The target is a DUF2867 domain-containing protein from Pseudomonadota, and the binder is a nanobody of 118 residues. Residues are numbered sequentially along each chain, not by an antibody scheme.

Target sequence: MRVTVVDSPPETSLLNAYHEAKAYTDGYSLDLPFEVTLAEYVEAFYTTWLFKLERLVLATLVDKPSNDKQAAELAAGERIIFAAWTLEAREADQILMCDFLSKTRSWLMCDGNRMWFGSAIVPKAVHSNGKAYLGIGFHLLIPFHRLYSKALLRAAAQKLIRLNKAH

Starting nanobody: QVQLVQSGGGLVQAGGSLRLSCAASVRDFFFSPMGWYRQAPGKQRELVADILGLDIIAYADSGKGRFTISRDNAKNTVYLQMNRLKPEDTAVYYCHAKRRRRGDEDAWGQGTQVTVSS

Predicted structure:
């Protein structure tokens, strides 16, 4: 399956507000051979084998445990806090999640057979004159982040394809 | 279009406090950059504070340290807490929400008068 790099988020996306505010943003899309709902995509994304590795790290190193029932509740619109994220916004076709340190945003959207995953990284304000705090090694971590983002989207697609074949 | 409904305001003595509220008229989460502007008699409308998401906040110098913007996404409401008010803060205060699409217009609240007596 081919992951497409999205240079600018769609104008209707929740991520676009961060893009227009000049925060770092990236985005990726992937087409499935079948249609998917937002709830199906969100649940699959947060319950892939790859995301479960991240959930294990969050549970053990950051004390932010989670389970698959909570992922299903988030997907159904019945939960606003999941693992290390808080729901910042939700529409019929997309969600925007804010991490517990408020440094990053995760964006998930679907439309028919197309899924999007994107991120925003918000620089910290650090001093009275408004200078942004730039984390050490930020630019060195961007290639890893992009690779990981693509892997997360692929893992979600693989899970959804597997679930679709079982039915 | 989104309608913005303001509440709060009124007359207060210098040194007092007021809290302004602005609710977006939608059922579910409303996500848009929001802020507060004010317009004193004979002056141009000026930014007071804005907020993107939960915590990306900017304040104009005139209210920095005295004013606090906050947001309750569950109620689709933004607040402006104004402390240590000065007569210079006397103005009509407007809630603002930025359009999400370039073809749309920004939304403005009806305005509320804040009068600070000396």
């Amino acid at each position: 399956m081919r992951v497409t790099v999205v240079d600018s988020p769609p104008e209707t996306s929740l991520l676009n507000a961060y893009h227009e505010a000049k925060a770092y943003t990236d985005g990726y899309s992937l087409d499935l051979p079948f249609e998917v709902t937002l709830a199906e995509y969100v649940e699959a994304f947060y319950t892939t084998w790859l995301f479960k590795l991240e959930r294990l790290v969050l549970a053990t190193l950051v004390d932010k445990p989670s389970n698959d029932k909570q992922a299903a509740e988030l997907a159904a619109g019945e939960r606003i806090i999941f693992a290390a994220w808080t729901l910042e916004a939700r529409e019929a076709d997309q969600i925007l999640m804010c991490d517990f340190l408020s440094k990053t945003r995760s964006w998930l959207m679907c439309d028919g057979n197309r899924m999007w995953f994107g991120s925003a990284i918000v620089p910290k304000a650090v001093h009275s004159n408004g200078k942004a705090y730039l984390g050490i090694g930020f630019h060195l971590l961007i290639p890893f982040h992009r690779l990981y983002s693509k892997a997360l989207l692929r893992a979600a697609a693989q899970k959804l394809i597997r679930l679709n074949k079982a039915h | 279009q989104v309608q913005l409904v303001q509440s709060g305001g009124g007359l207060v003595q210098a040194g007092g406090s007021l809290r302004l509220s602005c609710a977006a008229s939608v059922r579910d989460f409303f996500f848009s950059p929001m802020g507060w502007y004010r317009q004193a008699p004979g002056k141009q409308r000026e930014l007071v504070a804005d907020i993107l998401g939960l915590d990306i906040i900017a304040y104009a110098d005139s209210g920095k340290g005295r004013f606090t913007i906050s947001r309750d996404n569950a109620k689709n409401t933004v607040y402006l807490q104004m402390n240590r008010l000065k007569p210079e803060d006397t103005a009509v205060y407007y809630c603002h929400a930025k359009r999400r699409r370039r073809g749309d217009e920004d939304a403005w609240g009806q305005g509320t008068q804040v009068t600070v007596s000396s």

Everything here is computed, not measured: a model predicts each complex, and its confidence in the interface sets the ranking.

The starting design carries three adjacent phenylalanines in CDR1 (F29, F30, F31), a largely nonpolar CDR2 tip with one acid (L52, G53, L54, D55), and four consecutive arginines in CDR3 (R99 to R102). The model finds no placement for it on the target that can be trusted, so no residue can yet be assigned a contact. It is the first incumbent, the design against which the next mutant is judged.

### Mutant 1: G53H and L54I

Two neighbouring CDR2 mutations, G53H and L54I, are made together, and the mutant ranks worse than the incumbent. Neither design has a dependable pose, so the contacts cannot explain the drop or divide it between the two positions. The starting design remains the incumbent.

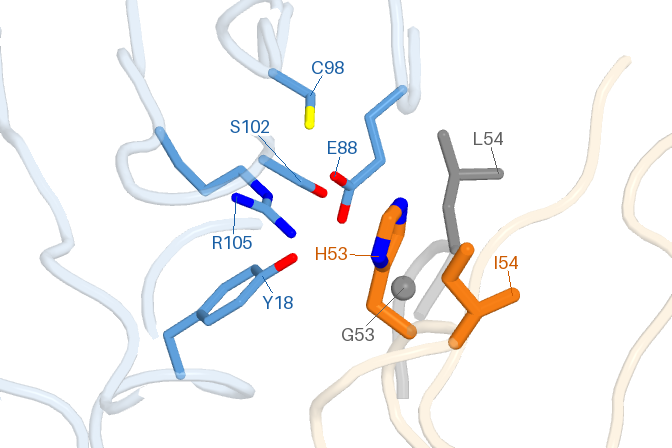
Close-up of G53H and L54I, with the old side chains in gray, the new ones in orange and target residues Y18, E88, C98, S102 and R105 in blue. Each close-up shows one of several predicted models, with close polar atoms joined by dashes; the text counts only contacts that most of the models share.

### Mutant 2: G53N and R100G

G53N in CDR2 is paired with R100G in CDR3. This mutant also ranks worse. R100G removes a long, charged side chain and G53N adds a polar one, but without a reliable pose the fault cannot be traced to either. The incumbent is unchanged.

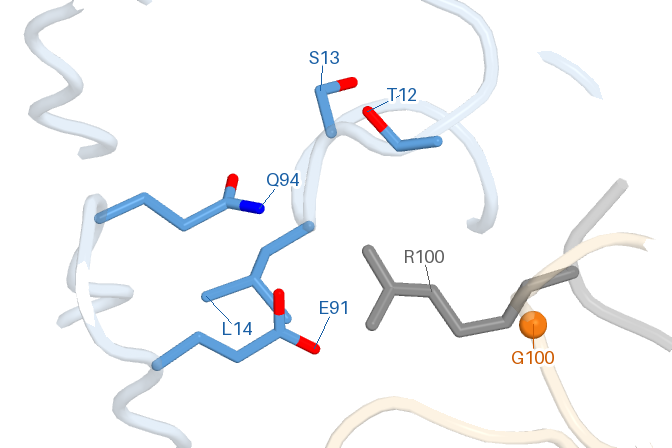
Close-up of R100G, with target residues T12, S13, L14, E91 and Q94.

### Mutant 3: R102H

R102H, alone in CDR3, ranks about the same as the incumbent. Histidine is smaller than arginine and less reliably charged, yet the prediction hardly responds. No trustworthy contact is seen before or after, and the mutation is not carried forward.

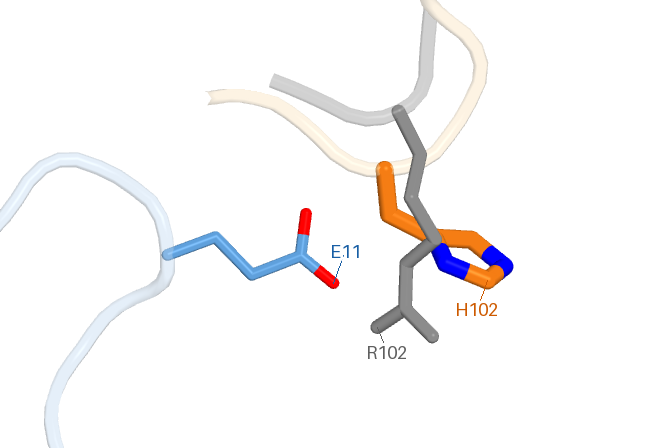
Close-up of R102H, with target residue E11.

### Mutant 4: G53I

Here G53I stands alone, and it ranks worse. The loss therefore belongs to this position: a bulky, nonpolar side chain does not suit it in the starting design. What it disturbs is not visible, since neither pose is dependable. The incumbent stays.

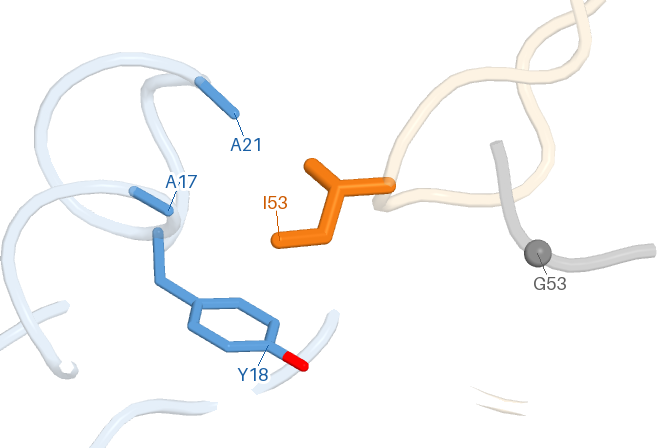
Close-up of G53I, the old binder laid onto the new pose, with target residues A17, Y18 and A21.

### Mutant 5: L54E and R100Q

L54E puts an acid in CDR2 while R100Q takes a positive charge from CDR3. The pair ranks worse. Both mutations make the binder more negative, but no confident contact shows whether that matters, and their effects cannot be separated. The starting design is still the incumbent.

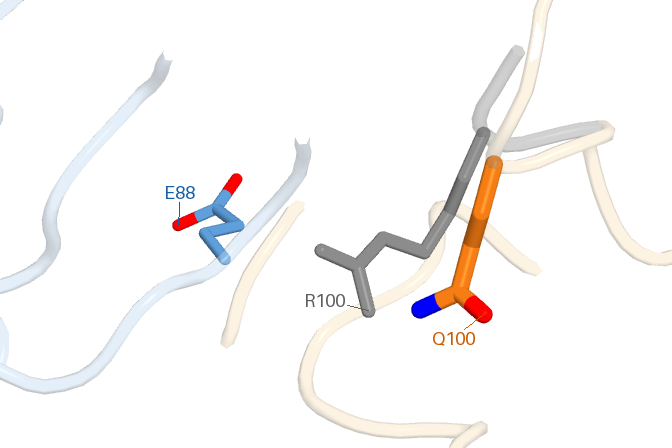
Close-up of R100Q, the old binder laid onto the new pose, with target residue E88.

### Mutant 6: R102K

R102K keeps the positive charge on a slimmer side chain, and it ranks better. R102 has no dependable contact; K102 gains a hydrogen bond from its backbone to the target's E11, in a loop. Because the backbone makes this bond, the lysine side chain's own part is unclear. The mutant becomes the new incumbent.

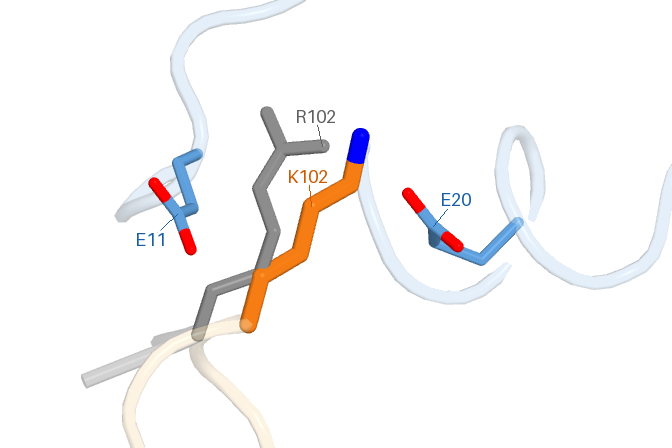
Close-up of R102K, with target residues E11 and E20.

### Mutant 7: G53S and D55S

Two CDR2 mutations, G53S and D55S, come together, and the mutant ranks far worse. In the incumbent, G53 lies lightly against Y18 and E88 of the target, while D55 hydrogen-bonds to S102 and forms a salt bridge with R105. The confident pose is lost in the mutant. Serine has no charge to pair with R105, which probably contributes, though G53S may share the blame. The incumbent stands.

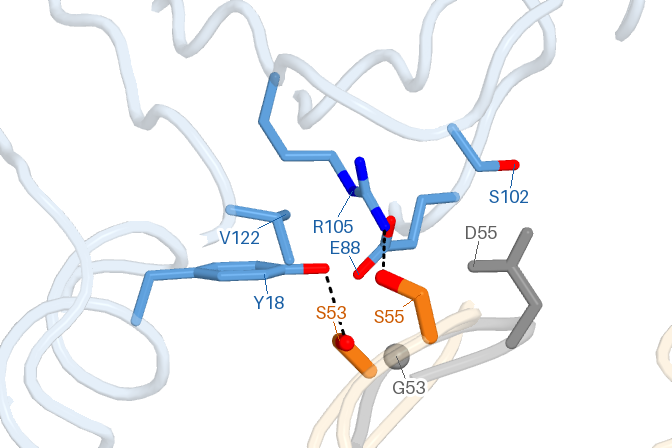
Close-up of D55S and G53S, with target residues Y18, E88, S102, R105 and V122.

### Mutant 8: P33L and R100Y

P33L in CDR1 joins R100Y in CDR3, and the mutant ranks better. Position 33 has no steady target contact with either residue. R100 hydrogen-bonds to the backbone of T12 and pairs with E91; Y100 gives these up, packs against A17 and E20, and hydrogen-bonds to N16 through its backbone. The pose shifts as well: F30 now packs on A89, while F31 leaves L14. An aromatic ring may suit this partly nonpolar patch better than a charge, but P33L is not ruled out as a contributor. Both mutations are carried into the new incumbent.

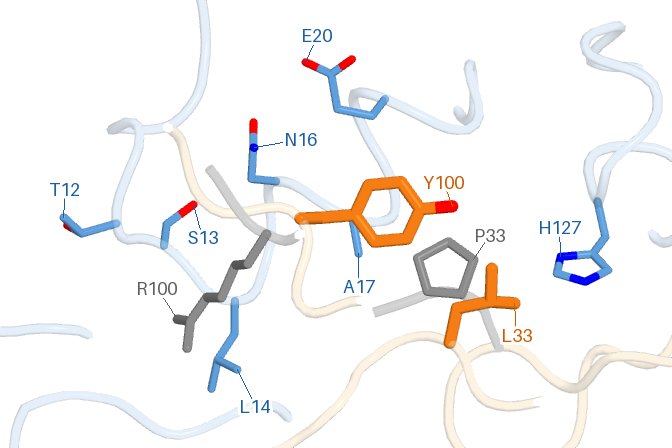
Close-up of R100Y and P33L, with target residues T12, S13, L14, N16, A17, E20 and H127.

### Mutant 9: D55Q

D55Q swaps the acid for a neutral, polar side chain of similar character, and the mutant ranks far worse. D55 holds S102 by a hydrogen bond and R105 by a salt bridge; with Q55 no confident pose remains. As the only mutation, it points to the negative charge: glutamine can still hydrogen-bond, but it cannot form the salt bridge. The incumbent is kept.

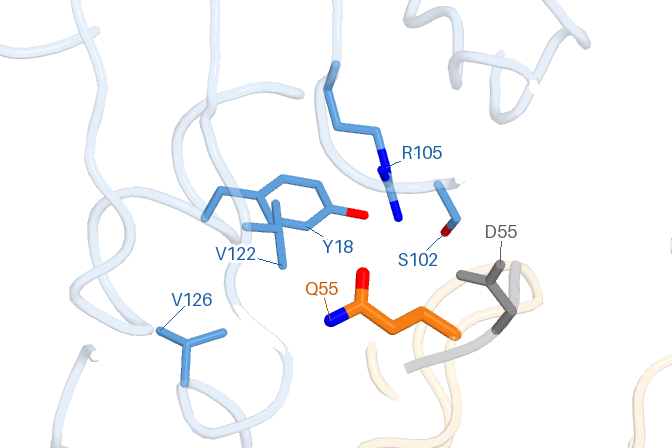
Close-up of D55Q, the variant laid onto the earlier design's pose, with target residues Y18, S102, R105, V122 and V126.

### Mutant 10: L54R

L54R replaces a nonpolar CDR2 side chain with a long, positive one, and it ranks better. L54 packs on T86, E88 and C98 of the target's strands, whereas R54 only grazes C98. Contacts appear elsewhere: I56 on A21, Y100 on S13 and R101 on A92. These may offset the local loss, though the contacts do not show why arginine brings them about. The mutant is the new incumbent.

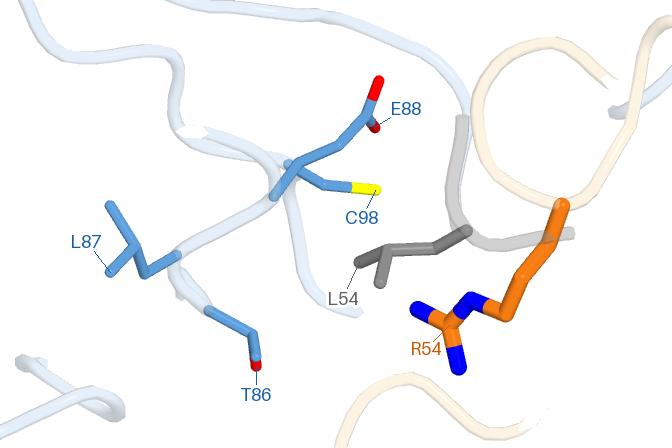
Close-up of L54R, with target residues T86, L87, E88 and C98.

### Mutant 11: F29G

F29G strips an aromatic side chain from CDR1, and the mutant ranks worse. F29 packs on E91; G29 scarcely meets it. The pose shifts, and F30 exchanges its contacts with I80, L87 and R90 for others with L14 and E91, while R54 comes to pack on T86. The new contacts do not make up for the change, probably because glycine has no side chain to cover the surface F29 covered. The incumbent holds.

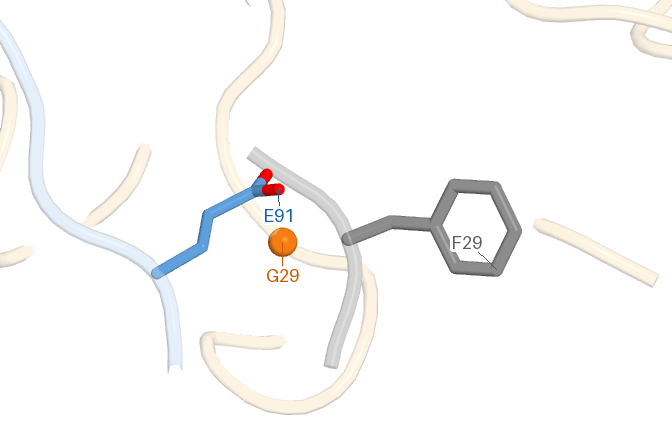
Close-up of F29G, the old binder laid onto the new pose, with target residue E91.

### Mutant 12: F30D and A58N

F30D in CDR1 accompanies A58N in CDR2, and the mutant ranks better. F30 packs on I80, L87 and A89; D30 keeps only A89, along with the backbone-to-backbone hydrogen bond to R90. Position 58 has no steady contact before or after. D55 also loses its hydrogen bond to S102, and I56 its packing on A21. Contacts shrink while the ranking rises, so they do not explain the gain, nor say which mutation earns it. Both enter the new incumbent.

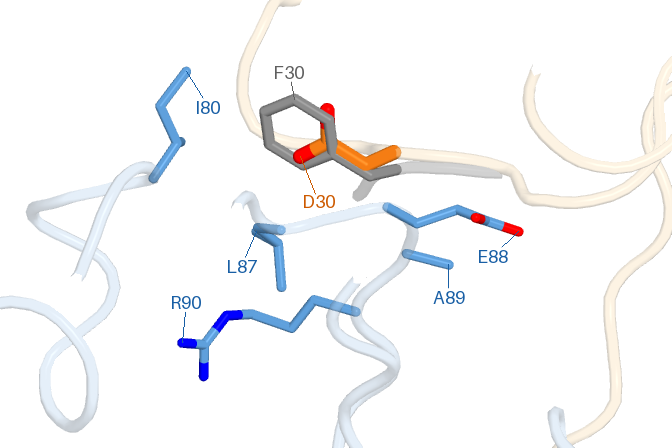
Close-up of F30D, with target residues I80, L87, E88, A89 and R90.

### Mutant 13: D55L and R101G

D55L and R101G are tried together, and the mutant ranks far worse. D55 pairs with R105, and R101 hydrogen-bonds to E91 through its backbone while packing on E91, A92 and D93. No confident pose survives. Leucine cannot replace the salt bridge, a likely part of the loss, but the share due to R101G stays unknown. The incumbent is unchanged.

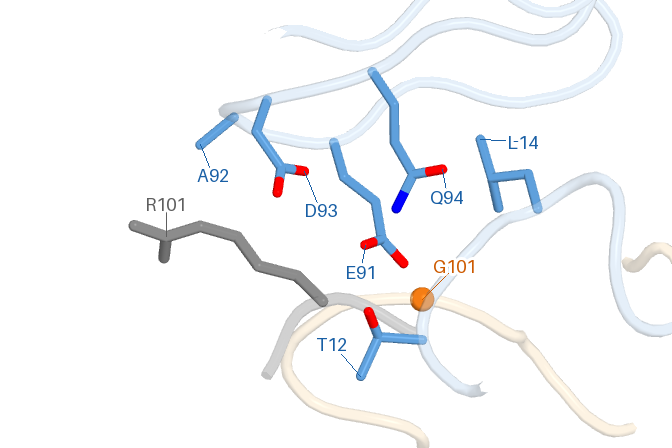
Close-up of R101G, with target residues T12, L14, E91, A92, D93 and Q94.

### Mutant 14: G53A

G53A adds a single methyl group, and the mutant ranks far worse. G53 sits lightly against Y18 and E88; with A53 the confident pose disappears. Even this small side chain is probably too much bulk for the spot. The incumbent remains.

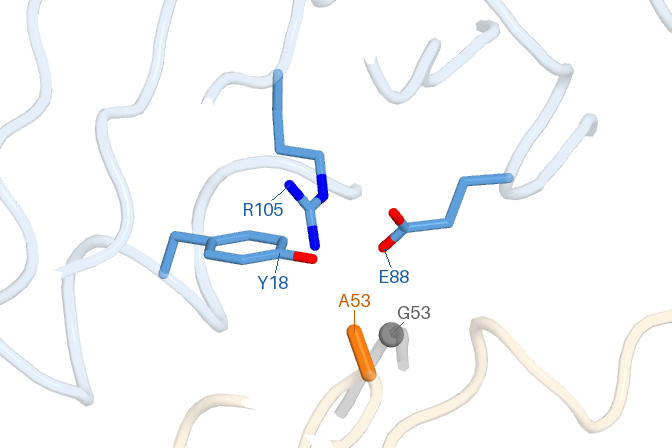
Close-up of G53A, with target residues Y18, E88 and R105.

### Mutant 15: D28E

D28E lengthens an acidic side chain in CDR1 and ranks about the same. Neither D28 nor E28 has a steady target contact, and the charge is unchanged, which fits the flat result. The mutation is not adopted.

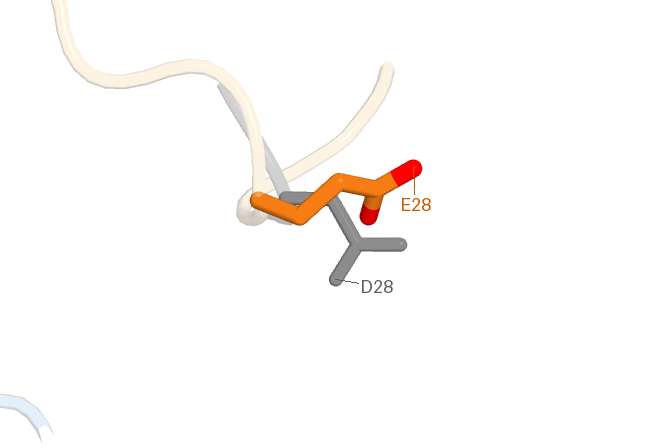
Close-up of D28E, where no target residue is close enough to be drawn.

### Mutant 16: F31M and L52K

F31M in CDR1 is combined with L52K in CDR2, and the mutant ranks far worse. F31 only skims E88 and A89, whereas L52 packs on A17 and Y18 of a target helix. Neither replacement has a confident contact. A lysine charge probably fits poorly against those helix residues, though F31M is not cleared. The incumbent survives.

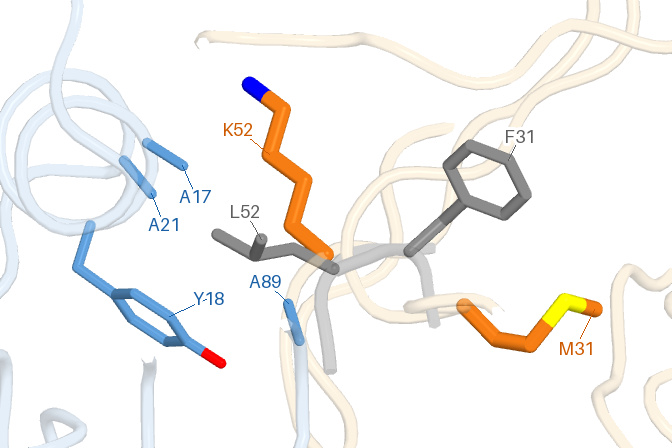
Close-up of L52K and F31M, the variant laid onto the earlier design's pose, with target residues A17, Y18, A21 and A89.

### The final design

The best design overall is the mutant with F30D and A58N, which also carries R102K, P33L, R100Y and L54R. It ranks far better than the starting design, and its predicted interface is confident.

Final nanobody: QVQLVQSGGGLVQAGGSLRLSCAASVRDFDFSLMGWYRQAPGKQRELVADILGRDIINYADSGKGRFTISRDNAKNTVYLQMNRLKPEDTAVYYCHAKRYRKGDEDAWGQGTQVTVSS

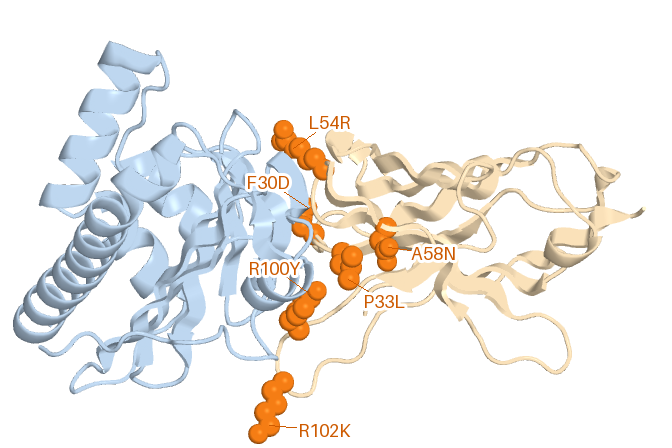
The whole final complex, with the target in pale blue, the binder in pale orange and the side chains that differ from the start as orange spheres.

### What this target wants from a binder

The predictions favor a binder that spans the target's 11–21 stretch and its strand residues 86–91, with an anchor at R105. The clearest requirement is an acid at binder position 55: serine, glutamine and leucine all rank far worse, and glutamine does so alone. Position 53 favors glycine. Isoleucine and alanine fail there as single mutations, and histidine, asparagine and serine fail in company.

Nonpolar side chains are favored where CDR2 meets the helix: L52 packs on A17 and Y18, and I56 on Y18 and V122, although I56 is never varied and L52 only alongside F31. In CDR3, tyrosine at 100 packs on T12, S13, L14 and A17, and ranks above arginine, while glycine and glutamine rank below it; all three came with a second mutation. Beside it, R99 pairs with E91, and R101 lies along E91, A92 and D93. At 102, lysine is favored over arginine, for reasons the contacts leave open.

In CDR1, the predictions favor keeping F29 and tolerate aspartate at 30. Arginine is favored at 54, though not through any strong contact of its own. What they advise against is side-chain bulk at 53, loss of the acid at 55 and, more tentatively, a charge at 52. The binder's D104 also lies near E91, a like charge that no mutant tests and a reasonable place to look next.